# Shaping a nanobody against a hemerythrin-like domain

The target is a bacterial hemerythrin-like domain-containing protein: MLSCDNKTREVFMSFLGKMFGGGQSEPKNEERSFPLDQGLAAFFQQDHRNCDLDYAELEAALGTGNEEEIKEKWQRFDKNMRRHFEMEEKEFFPQFEQKTGMTQGGPTFVMRMEHARMCVVLEQMAALIEEGQYEEVRNQGDTLLMLAQQHNVKEEGMLYPMAGQHLAQEWSEISESLKRYLD

The starting nanobody, numbered sequentially along its chain: QVQLVESGGGSVQAGGSLRLSCAASGSIFRINDAGWYRQAPGKQRELVAAIFSGGSIYYADFVKGRFTISRDNAKNTVYLQMNSLKPEDTAVYYCKALISRIGDPGDSSHYWGQGTQVTVSS

Structure prediction before any mutation:
């Protein structure tokens, strides 16, 4: 059972605020997009926001108790999370590893391991969805959000900016390969 | 609140050496991934070197062979040894690090130091 300490609640509330809060600038992260023309860092950062929106819709659906809506939002979220991992692991990380020589012990190795851990949680949530145990889905979802935020901070803070600079010449090839994931 | 504190900057003649240090304040914090960045007047901040918690090290092309990044986990400190300095290395050097609280790796964020000036004269 998720421990409901104040820190966990504050992180969760902050995450929701980021997804639906607005600043003075246009809140681009409130809509899904695939900015292939804006470089590697912008593309993958936006896809984190796309997944955040998918999760928010799932969370809202869980509150309704409507089985069909819950399954629809779950399938969309699960598919797009796995698509995000696949795009990174198949199209981005290998190029970065080849360019930099950082493989085992590097940031992309750690990210692959964290993707695998999040996929274990996704499978647990899928089973709970099938059993109709929506309160437990929500508890596992809180765990997933914590893992995802920790993961995304690492990517957005150093890995993505670094990769965007060092793979700038390769981005046209990478972005072309990413199109097949975005149907 | 945690702070990253850089030290070791200063003025040196071309061909000289400097060693920069970056330490996290507070015994309950750990530096994980870290990097050194620099910003010359009128230019954008650029990555110089990075060291990752898994042991891998990255160097920008312009500094390979002259600079060495390292860490001392017991001192919770990251270093940049800069040798064969050139006037074009003149910049403010910043440390950026992923810092976590001991015992709670889920509570982590990136922090910037305030920067240390490096000036290399001809």
């Amino acid at each position: 059972m998720l421990s409901c300490d104040n820190k966990t609640r504050e992180v969760f509330m902050s995450f929701l605020g980021k997804m639906f809060g607005g600043g003075q600038s246009e809140p681009k992260n409130e809509e899904r997009s695939f900015p292939l023309d804006q470089g590697l860092a912008a593309f993958f950062q936006q896809d984190h926001r796309n997944c955040d929106l998918d999760y928010a819709e799932l969370e809202a659906a869980l509150g309704t108790g409507n089985e069909e809506e819950i399954k629809e939002k779950w399938q969309r979220f699960d598919k797009n999370m796995r698509r995000h991992f696949e795009m990174e692991e198949k199209e981005f990380f290998p190029q970065f590893e080849q360019k930099t020589g950082m493989t085992q012990g590097g940031p992309t190795f750690v990210m692959r391991m964290e993707h695998a851990r999040m996929c274990v949680v996704l499978e647990q949530m899928a089973a709970l969805i099938e059993e109709g145990q929506y309160e437990e889905v929500r508890n596992q979802g809180d765990t997933l959000l914590m893992l995802a935020q920790q993961h995304n901070v690492k990517e957005e803070g150093m890995l993505y900016p670094m990769a965007g600079q060092h793979l700038a010449q390769e981005w046209s090839e990478i972005s072309e390969s990413l199109k097949r994931y975005l149907d | 609140q945690v702070q990253l504190v850089e030290s070791g900057g200063g003025s040196v003649q071309a061909g000289g050496s400097l060693r920069l240090s970056c330490a996290a304040s507070g015994s309950i914090f750990r530096i994980n991934d870290a990097g050194w960045y620099r910003q010359a007047p009128g230019k954008q901040r650029e990555l110089v070197a990075a060291i990752f918690s898994g042991g891998s090290i990255y160097y920008a092309d312009f500094v390979k062979g002259r600079f060495t990044i390292s860490r001392d986990n017991a001192k919770n400190t990251v270093y940049l040894q800069m040798n064969s300095l050139k006037p074009e290395d003149t910049a403010v050097y910043y440390c950026k690090a992923l810092i976590s609280r001991i015992g709670d790796p889920g509570d982590s964020s990136h922090y910037w130091g305030q920067g240390t000036q490096v000036t290399v004269s001809s």

Every structure and binding effect here is predicted, not measured, and could be wrong.

## CDR3 and the target helix around Val153

Would ordering the nanobody with p.Ser108Gln and p.His110Phe give me a better binder? Yes, the prediction is a better one, and it becomes the parent sequence. In CDR3, Gln108 makes a backbone hydrogen bond to target Gln150, which serine only grazed. Phe110 rests where histidine did, on target Val153, Gly157 and Met158, though it leaves Lys154. A nonpolar ring plausibly suits that greasy patch, but the two changes share the credit.

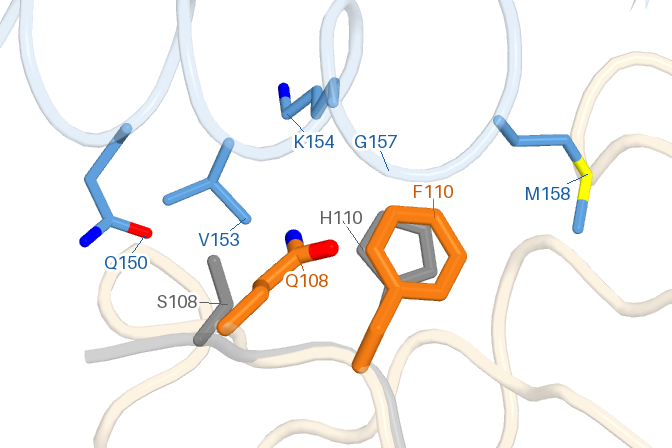
Binder changes p.His110Phe and p.Ser108Gln beside target Gln150, Val153, Gly157 and Met158, with old side chains gray, new ones orange and target residues blue. The close-ups each come from a single predicted structure, whose polar contacts are dashed; the text counts only contacts that most of the models share.

Is p.Phe110Gly expected to increase affinity? No, a decrease is expected. Glycine hardly reaches target Val153 and gives up Gly157 and Met158, while binder Phe52 also loses Met158. Binder Lys96 and Leu98 pick up contacts there, apparently too little to replace the ring.

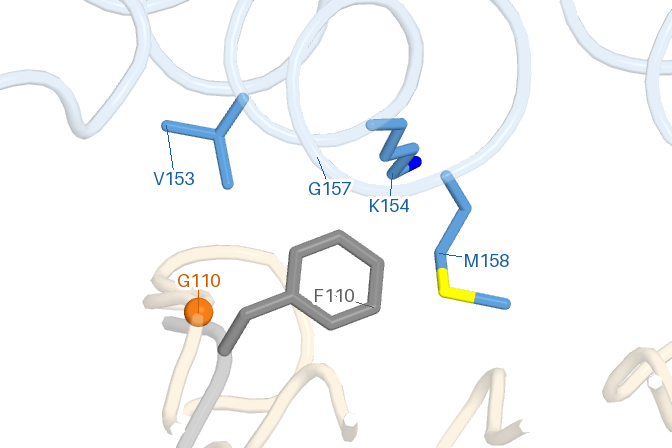
The p.Phe110Gly change beside target Val153, Gly157 and Met158.

## CDR2 and the target loop around Gly105

Is the variant with p.Ser56Asn and p.Tyr58Gln an improvement on the parent sequence? No, it is predicted to be a large step backward. Asn56 loses serine's hydrogen bonds to target Gly105. Gln58 still lies against target Thr100, Met102 and Met162, but lacks tyrosine's packing and hydrogen bond with His166. Either loss could explain the drop.

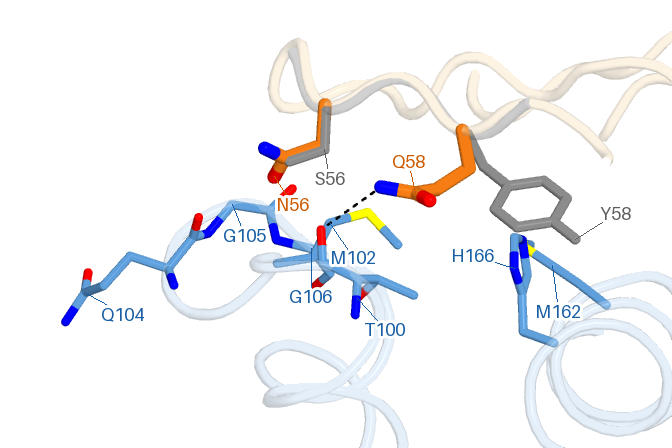
Changes p.Tyr58Gln and p.Ser56Asn near target Met102, Gly105, Met162 and His166, with the old binder laid onto the new pose.

Would p.Gly54Met with p.Gly55Leu give me a better binder? No, the two designs are predicted to be equivalent, so the parent sequence stays. Both glycines merely brushed target Gly105. Met54 now settles against target Gly105, Phe109 and Val110, while Leu55 adds little. Binder Ser56 loses hydrogen bonds to the loop's backbone, which may cancel the extra packing.

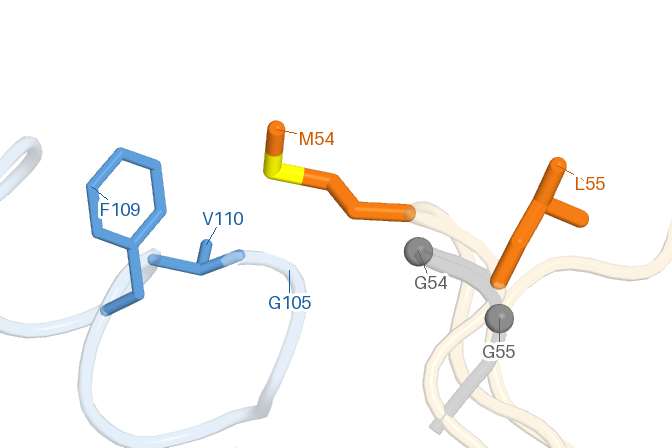
Changes p.Gly54Met and p.Gly55Leu beside target Gly105, Phe109 and Val110.

Is p.Ser56Gly expected to raise affinity? Yes, an increase is expected, and the change is carried forward. Glycine gives up serine's packing on target Met102 and its bond to target Gly106, yet keeps the backbone-to-backbone hydrogen bond with target Gly105. In CDR3, binder Gly106 gains a backbone bond to target Gln150. Having no side chain may let the CDR2 turn sit more comfortably against the loop.

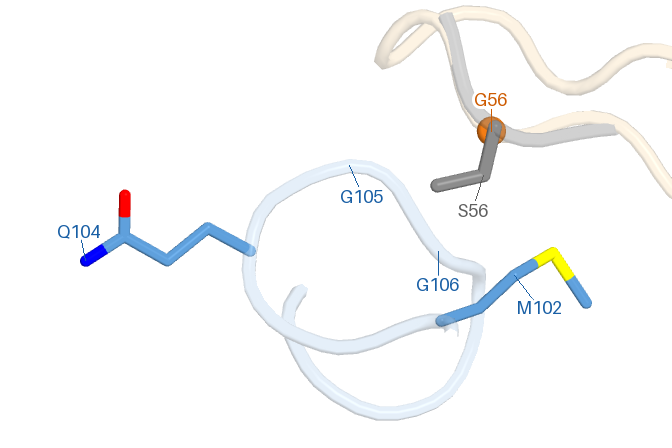
The p.Ser56Gly change beside target Met102, Gln104, Gly105 and Gly106.

Does p.Gly56Leu improve on the parent sequence? No, it is a big step backward in the prediction. Where glycine bonded to the backbone of target Gly105, leucine yields no reliable bound structure. A bulky side chain probably does not fit where the two backbones meet.

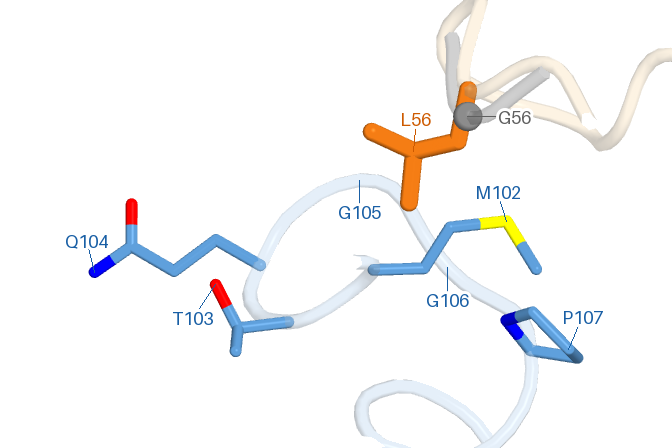
The p.Gly56Leu variant laid onto the earlier pose, beside target residues Met102 to Pro107.

## CDR3 from Met146 to Met158 of the target

Would ordering p.Leu98Phe get me a better binder? Yes, a better one is predicted, and it becomes the parent sequence. Leucine lay against target Lys154, and the broader ring covers Val153 too, probably burying more nonpolar surface. Other contacts rearrange: binder Pro105 replaces Gly106 and Gln108 in bonding to target Gln150, and binder Gly55 gains a backbone bond to target Gly105.

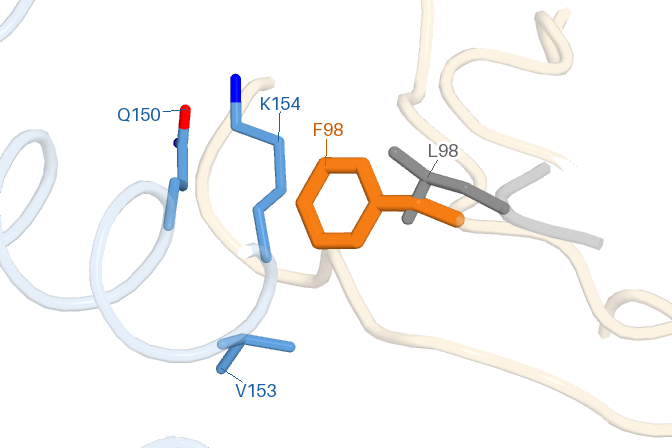
The p.Leu98Phe change beside target Gln150, Val153 and Lys154.

Should p.Phe110Arg increase affinity? No, a large decrease is expected. The nanobody adopts a different pose, with Arg110 leaving the patch from target Val153 to Met158 and forming a salt bridge with target Asp142. A charged group likely makes a poor cover for the surface that phenylalanine buried.

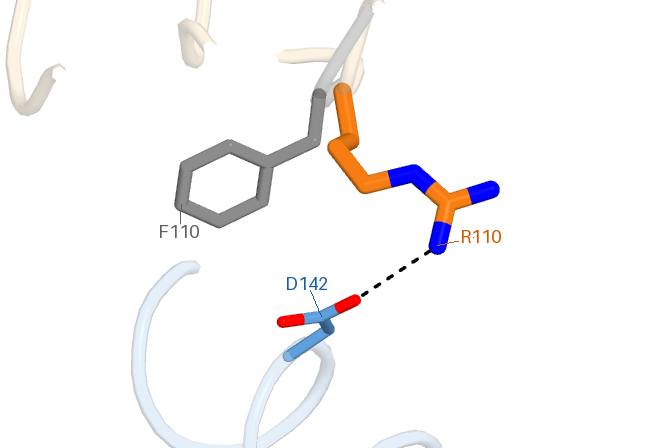
The p.Phe110Arg change and target Asp142, with the old binder laid onto the new pose.

Is p.Gly106Ala an improvement? No, it is modelled as a step backward. The binder's glycine skims target Met146 and Gln150, and alanine skims Gln149 and Gln150. These faint contacts do not explain the loss, although CDR3 may need glycine's backbone freedom here.

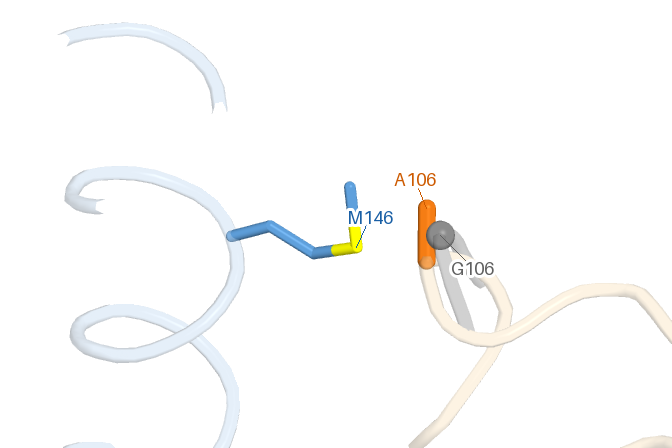
The binder's p.Gly106Ala change near target Met146.

## The flanks of CDR2 and the middle of CDR3

Would p.Ser53Asn with p.Ile57Leu give me a better binder? No, the prediction is a much worse one. Asn53 loses serine's light touch on target Val110, and Leu57 grazes target Met102 just as isoleucine did. So small a shift in contacts leaves the drop unexplained, though the shape of CDR2 may be involved.

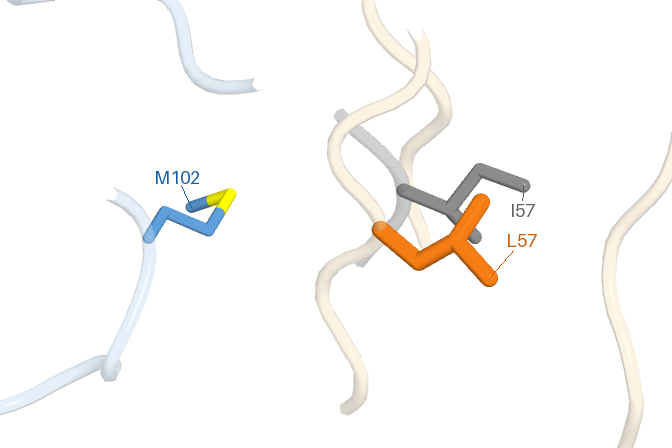
The p.Ile57Leu change beside target Met102.

Are p.Pro105Ile and p.Gln108Ser expected to increase affinity? Yes, an increase is expected, and both enter the parent sequence. Ile105 keeps proline's contact with target Met146 and trades a backbone bond to Gln150 for packing against it. Position 108, back to its original serine, stops leaning on target Gln150 and makes a backbone bond to Gln149. The gain belongs to the pair.

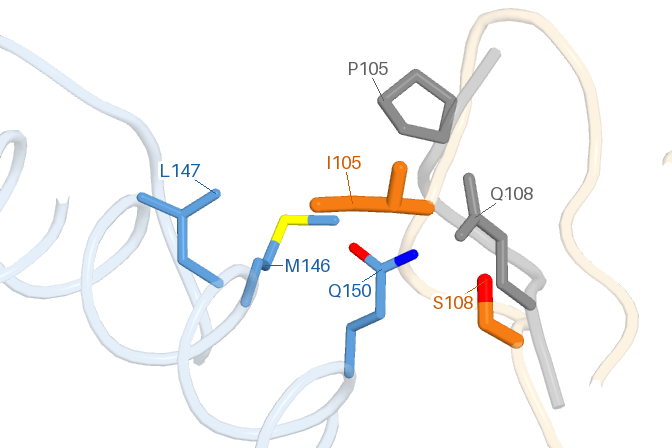
Changes p.Pro105Ile and p.Gln108Ser beside target Met146, Leu147 and Gln150.

## The base of CDR3

Is p.Phe110Gln an improvement on the parent sequence? No, it is predicted to fall far behind. Phenylalanine covers target Val153, Lys154, Gly157 and Met158, whereas the glutamine variant finds no dependable pose. Glutamine is uncharged, which suggests that the patch favors a nonpolar ring and that avoiding charge is not enough.

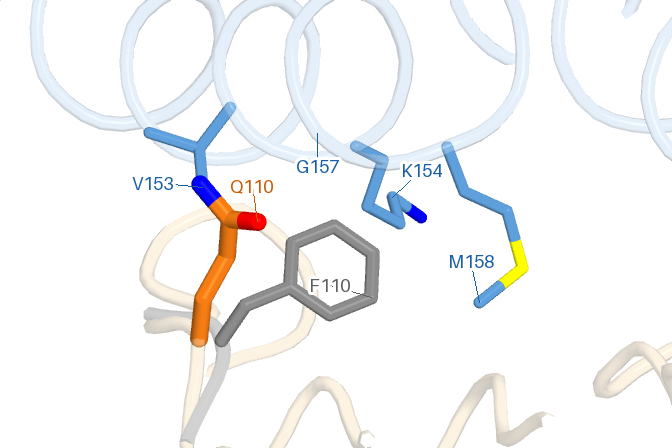
The p.Phe110Gln variant laid onto the earlier pose, beside target Val153, Lys154, Gly157 and Met158.

Would ordering p.Lys96Leu give me a better binder? No, a far worse one is predicted. Lysine donates a hydrogen bond to the backbone of target Gly157, which leucine's side chain cannot do, and Leu96 rests on Met158 instead. The pose shifts. Binder Tyr37 and Tyr58 find new hydrogen bonds, but Leu47, Phe52 and Gly55 lose their respective holds on target Met162, Met102 and Gly105. The lysine seems to keep the interface in register.

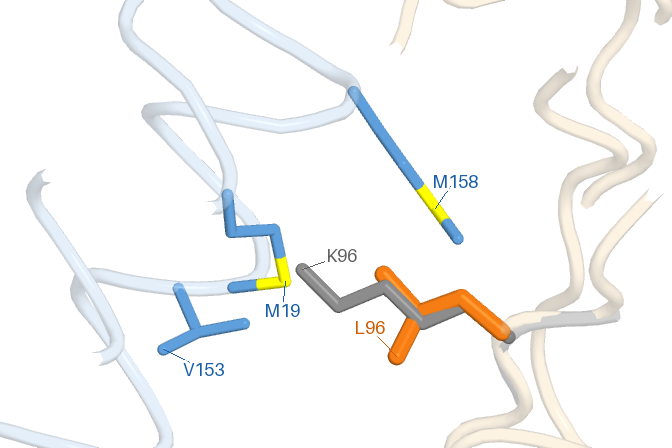
The p.Lys96Leu change near target Met19, Val153 and Met158, with the old binder laid onto the new pose.

## Across the three CDRs

Is p.Arg101Ser with p.Ile105Pro expected to increase affinity? No change is expected, and the parent sequence stays. Neither arginine nor serine at binder position 101 holds a lasting contact with the target. Pro105 stays on target Met146 and regains its backbone bond to Gln150, apparently a fair exchange for isoleucine's packing. This hints that Ser108 mattered in the earlier paired gain, although no variant tests it alone.

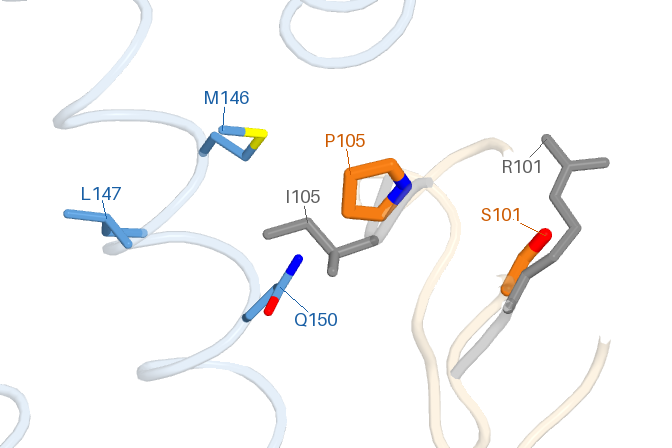
Changes p.Ile105Pro and p.Arg101Ser, with target Met146, Leu147 and Gln150.

Does the variant with p.Gly35Glu and p.Ser53Asp improve on the parent sequence? No, it is a large predicted setback. In CDR1, Glu35 presses against target Met158, which glycine hardly reached, and Asp53 loses touch with target Val110. Binder Gly55, Tyr58 and Ile105 also lose contacts. Placing a charge against methionine may be costly, but the change at 53 could be responsible too.

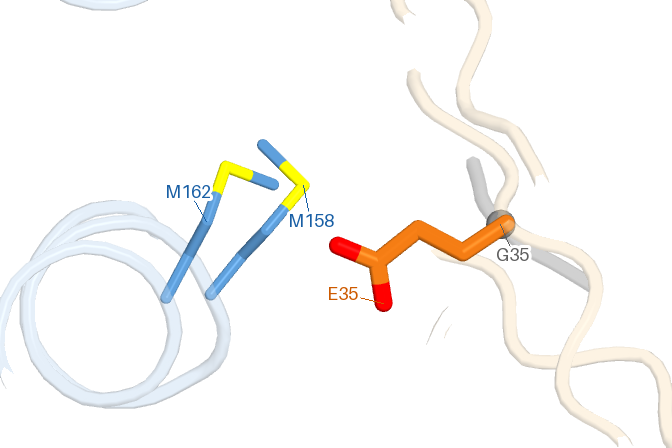
The p.Gly35Glu change beside target Met158 and Met162.

Would p.Asn32Asp with p.Ile57Leu give me a better binder? No, it is predicted to be equivalent and is set aside. Asp32 in CDR1 only brushes target Lys154, as asparagine did, with no salt bridge despite the opposite charges. Leu57 again grazes target Met102. Since leucine seems tolerated here, p.Ser53Asn becomes the likelier cause of the earlier drop.

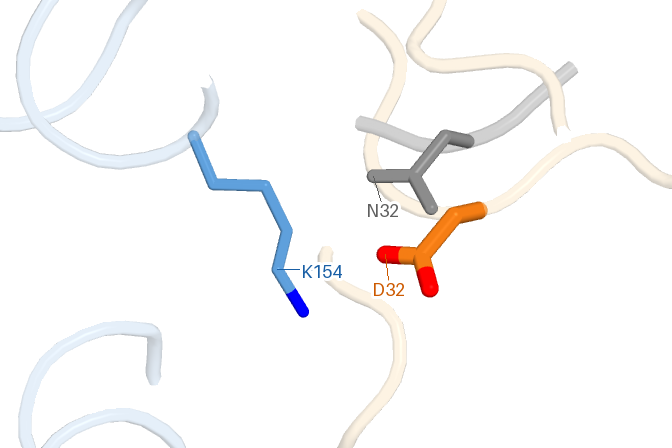
The p.Asn32Asp change near target Lys154.

Is p.Ile105Val expected to raise affinity? No change is expected, so isoleucine stays. The shorter valine still lies on target Met146 and, like proline, makes a backbone bond to Gln150 in place of packing. Modest nonpolar side chains appear interchangeable here.

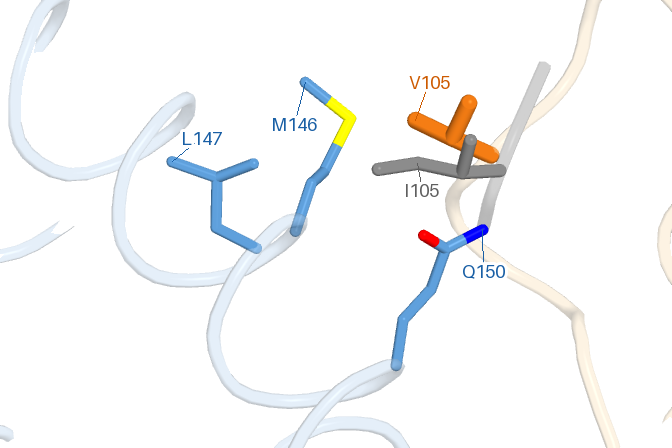
The p.Ile105Val change beside target Met146, Leu147 and Gln150.

Is the variant with p.Phe52Val and p.Phe110Tyr an improvement? No, it is predicted to be far worse, with no trustworthy pose. Phe52 spans target Met102, Pro107, Met158 and Met162, a reach valine probably cannot match. Tyr110 adds a hydroxyl to the ring that covered target Val153 and Met158. The two effects cannot be separated.

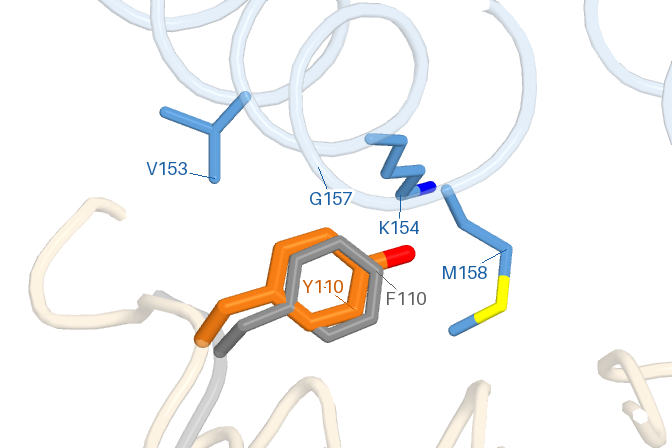
The p.Phe110Tyr change beside target Val153, Lys154, Gly157 and Met158.

## What this target wants from a binder

The best design carries p.Ser56Gly, p.Leu98Phe, p.Pro105Ile and p.His110Phe. It is predicted to bind far better than the starting nanobody, with a confidently modelled interface.

Its sequence is: QVQLVESGGGSVQAGGSLRLSCAASGSIFRINDAGWYRQAPGKQRELVAAIFSGGGIYYADFVKGRFTISRDNAKNTVYLQMNSLKPEDTAVYYCKAFISRIGDIGDSSFYWGQGTQVTVSS

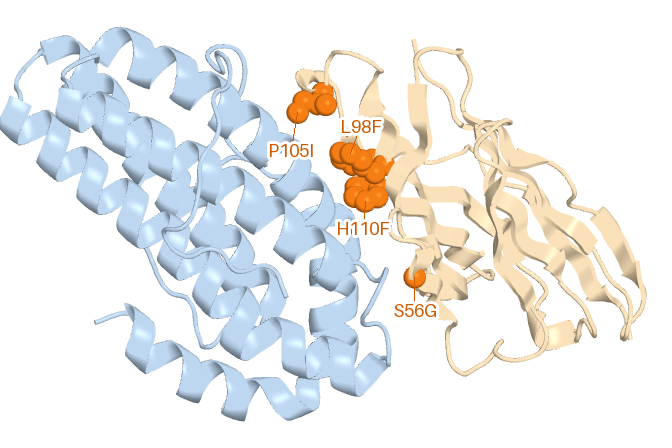
The final complex, with the target pale blue, the binder pale orange and side chains that differ from the start as orange spheres.

The predictions favor aromatic cover for the target's nonpolar surface. Binder Phe98 and Phe110 lie over the helix around target Val153 and Lys154, while Phe52 and Tyr58 cover the methionine-rich patch around target Met102 and Met162, with Tyr58 also bonding to His166. The CDR2 rings are only changed in pairs with other residues, so their individual worth is less certain. Framework Tyr37 and Leu47 complete the packing on target Met158 and Met162.

The favored polar contacts mostly involve backbone. Binder Lys96 reaches target Gly157, binder Gly55 and Gly56 pair with target Gly105, and binder Ser108 bonds to target Gln149. Binder position 105 accepts isoleucine, valine or proline against target Met146.

The predictions argue against bulk at binder position 56, alanine in place of binder Gly106, leucine in place of Lys96, and glycine, arginine or glutamine at 110. With less certainty, they also favor keeping binder Gly35 and Ser53.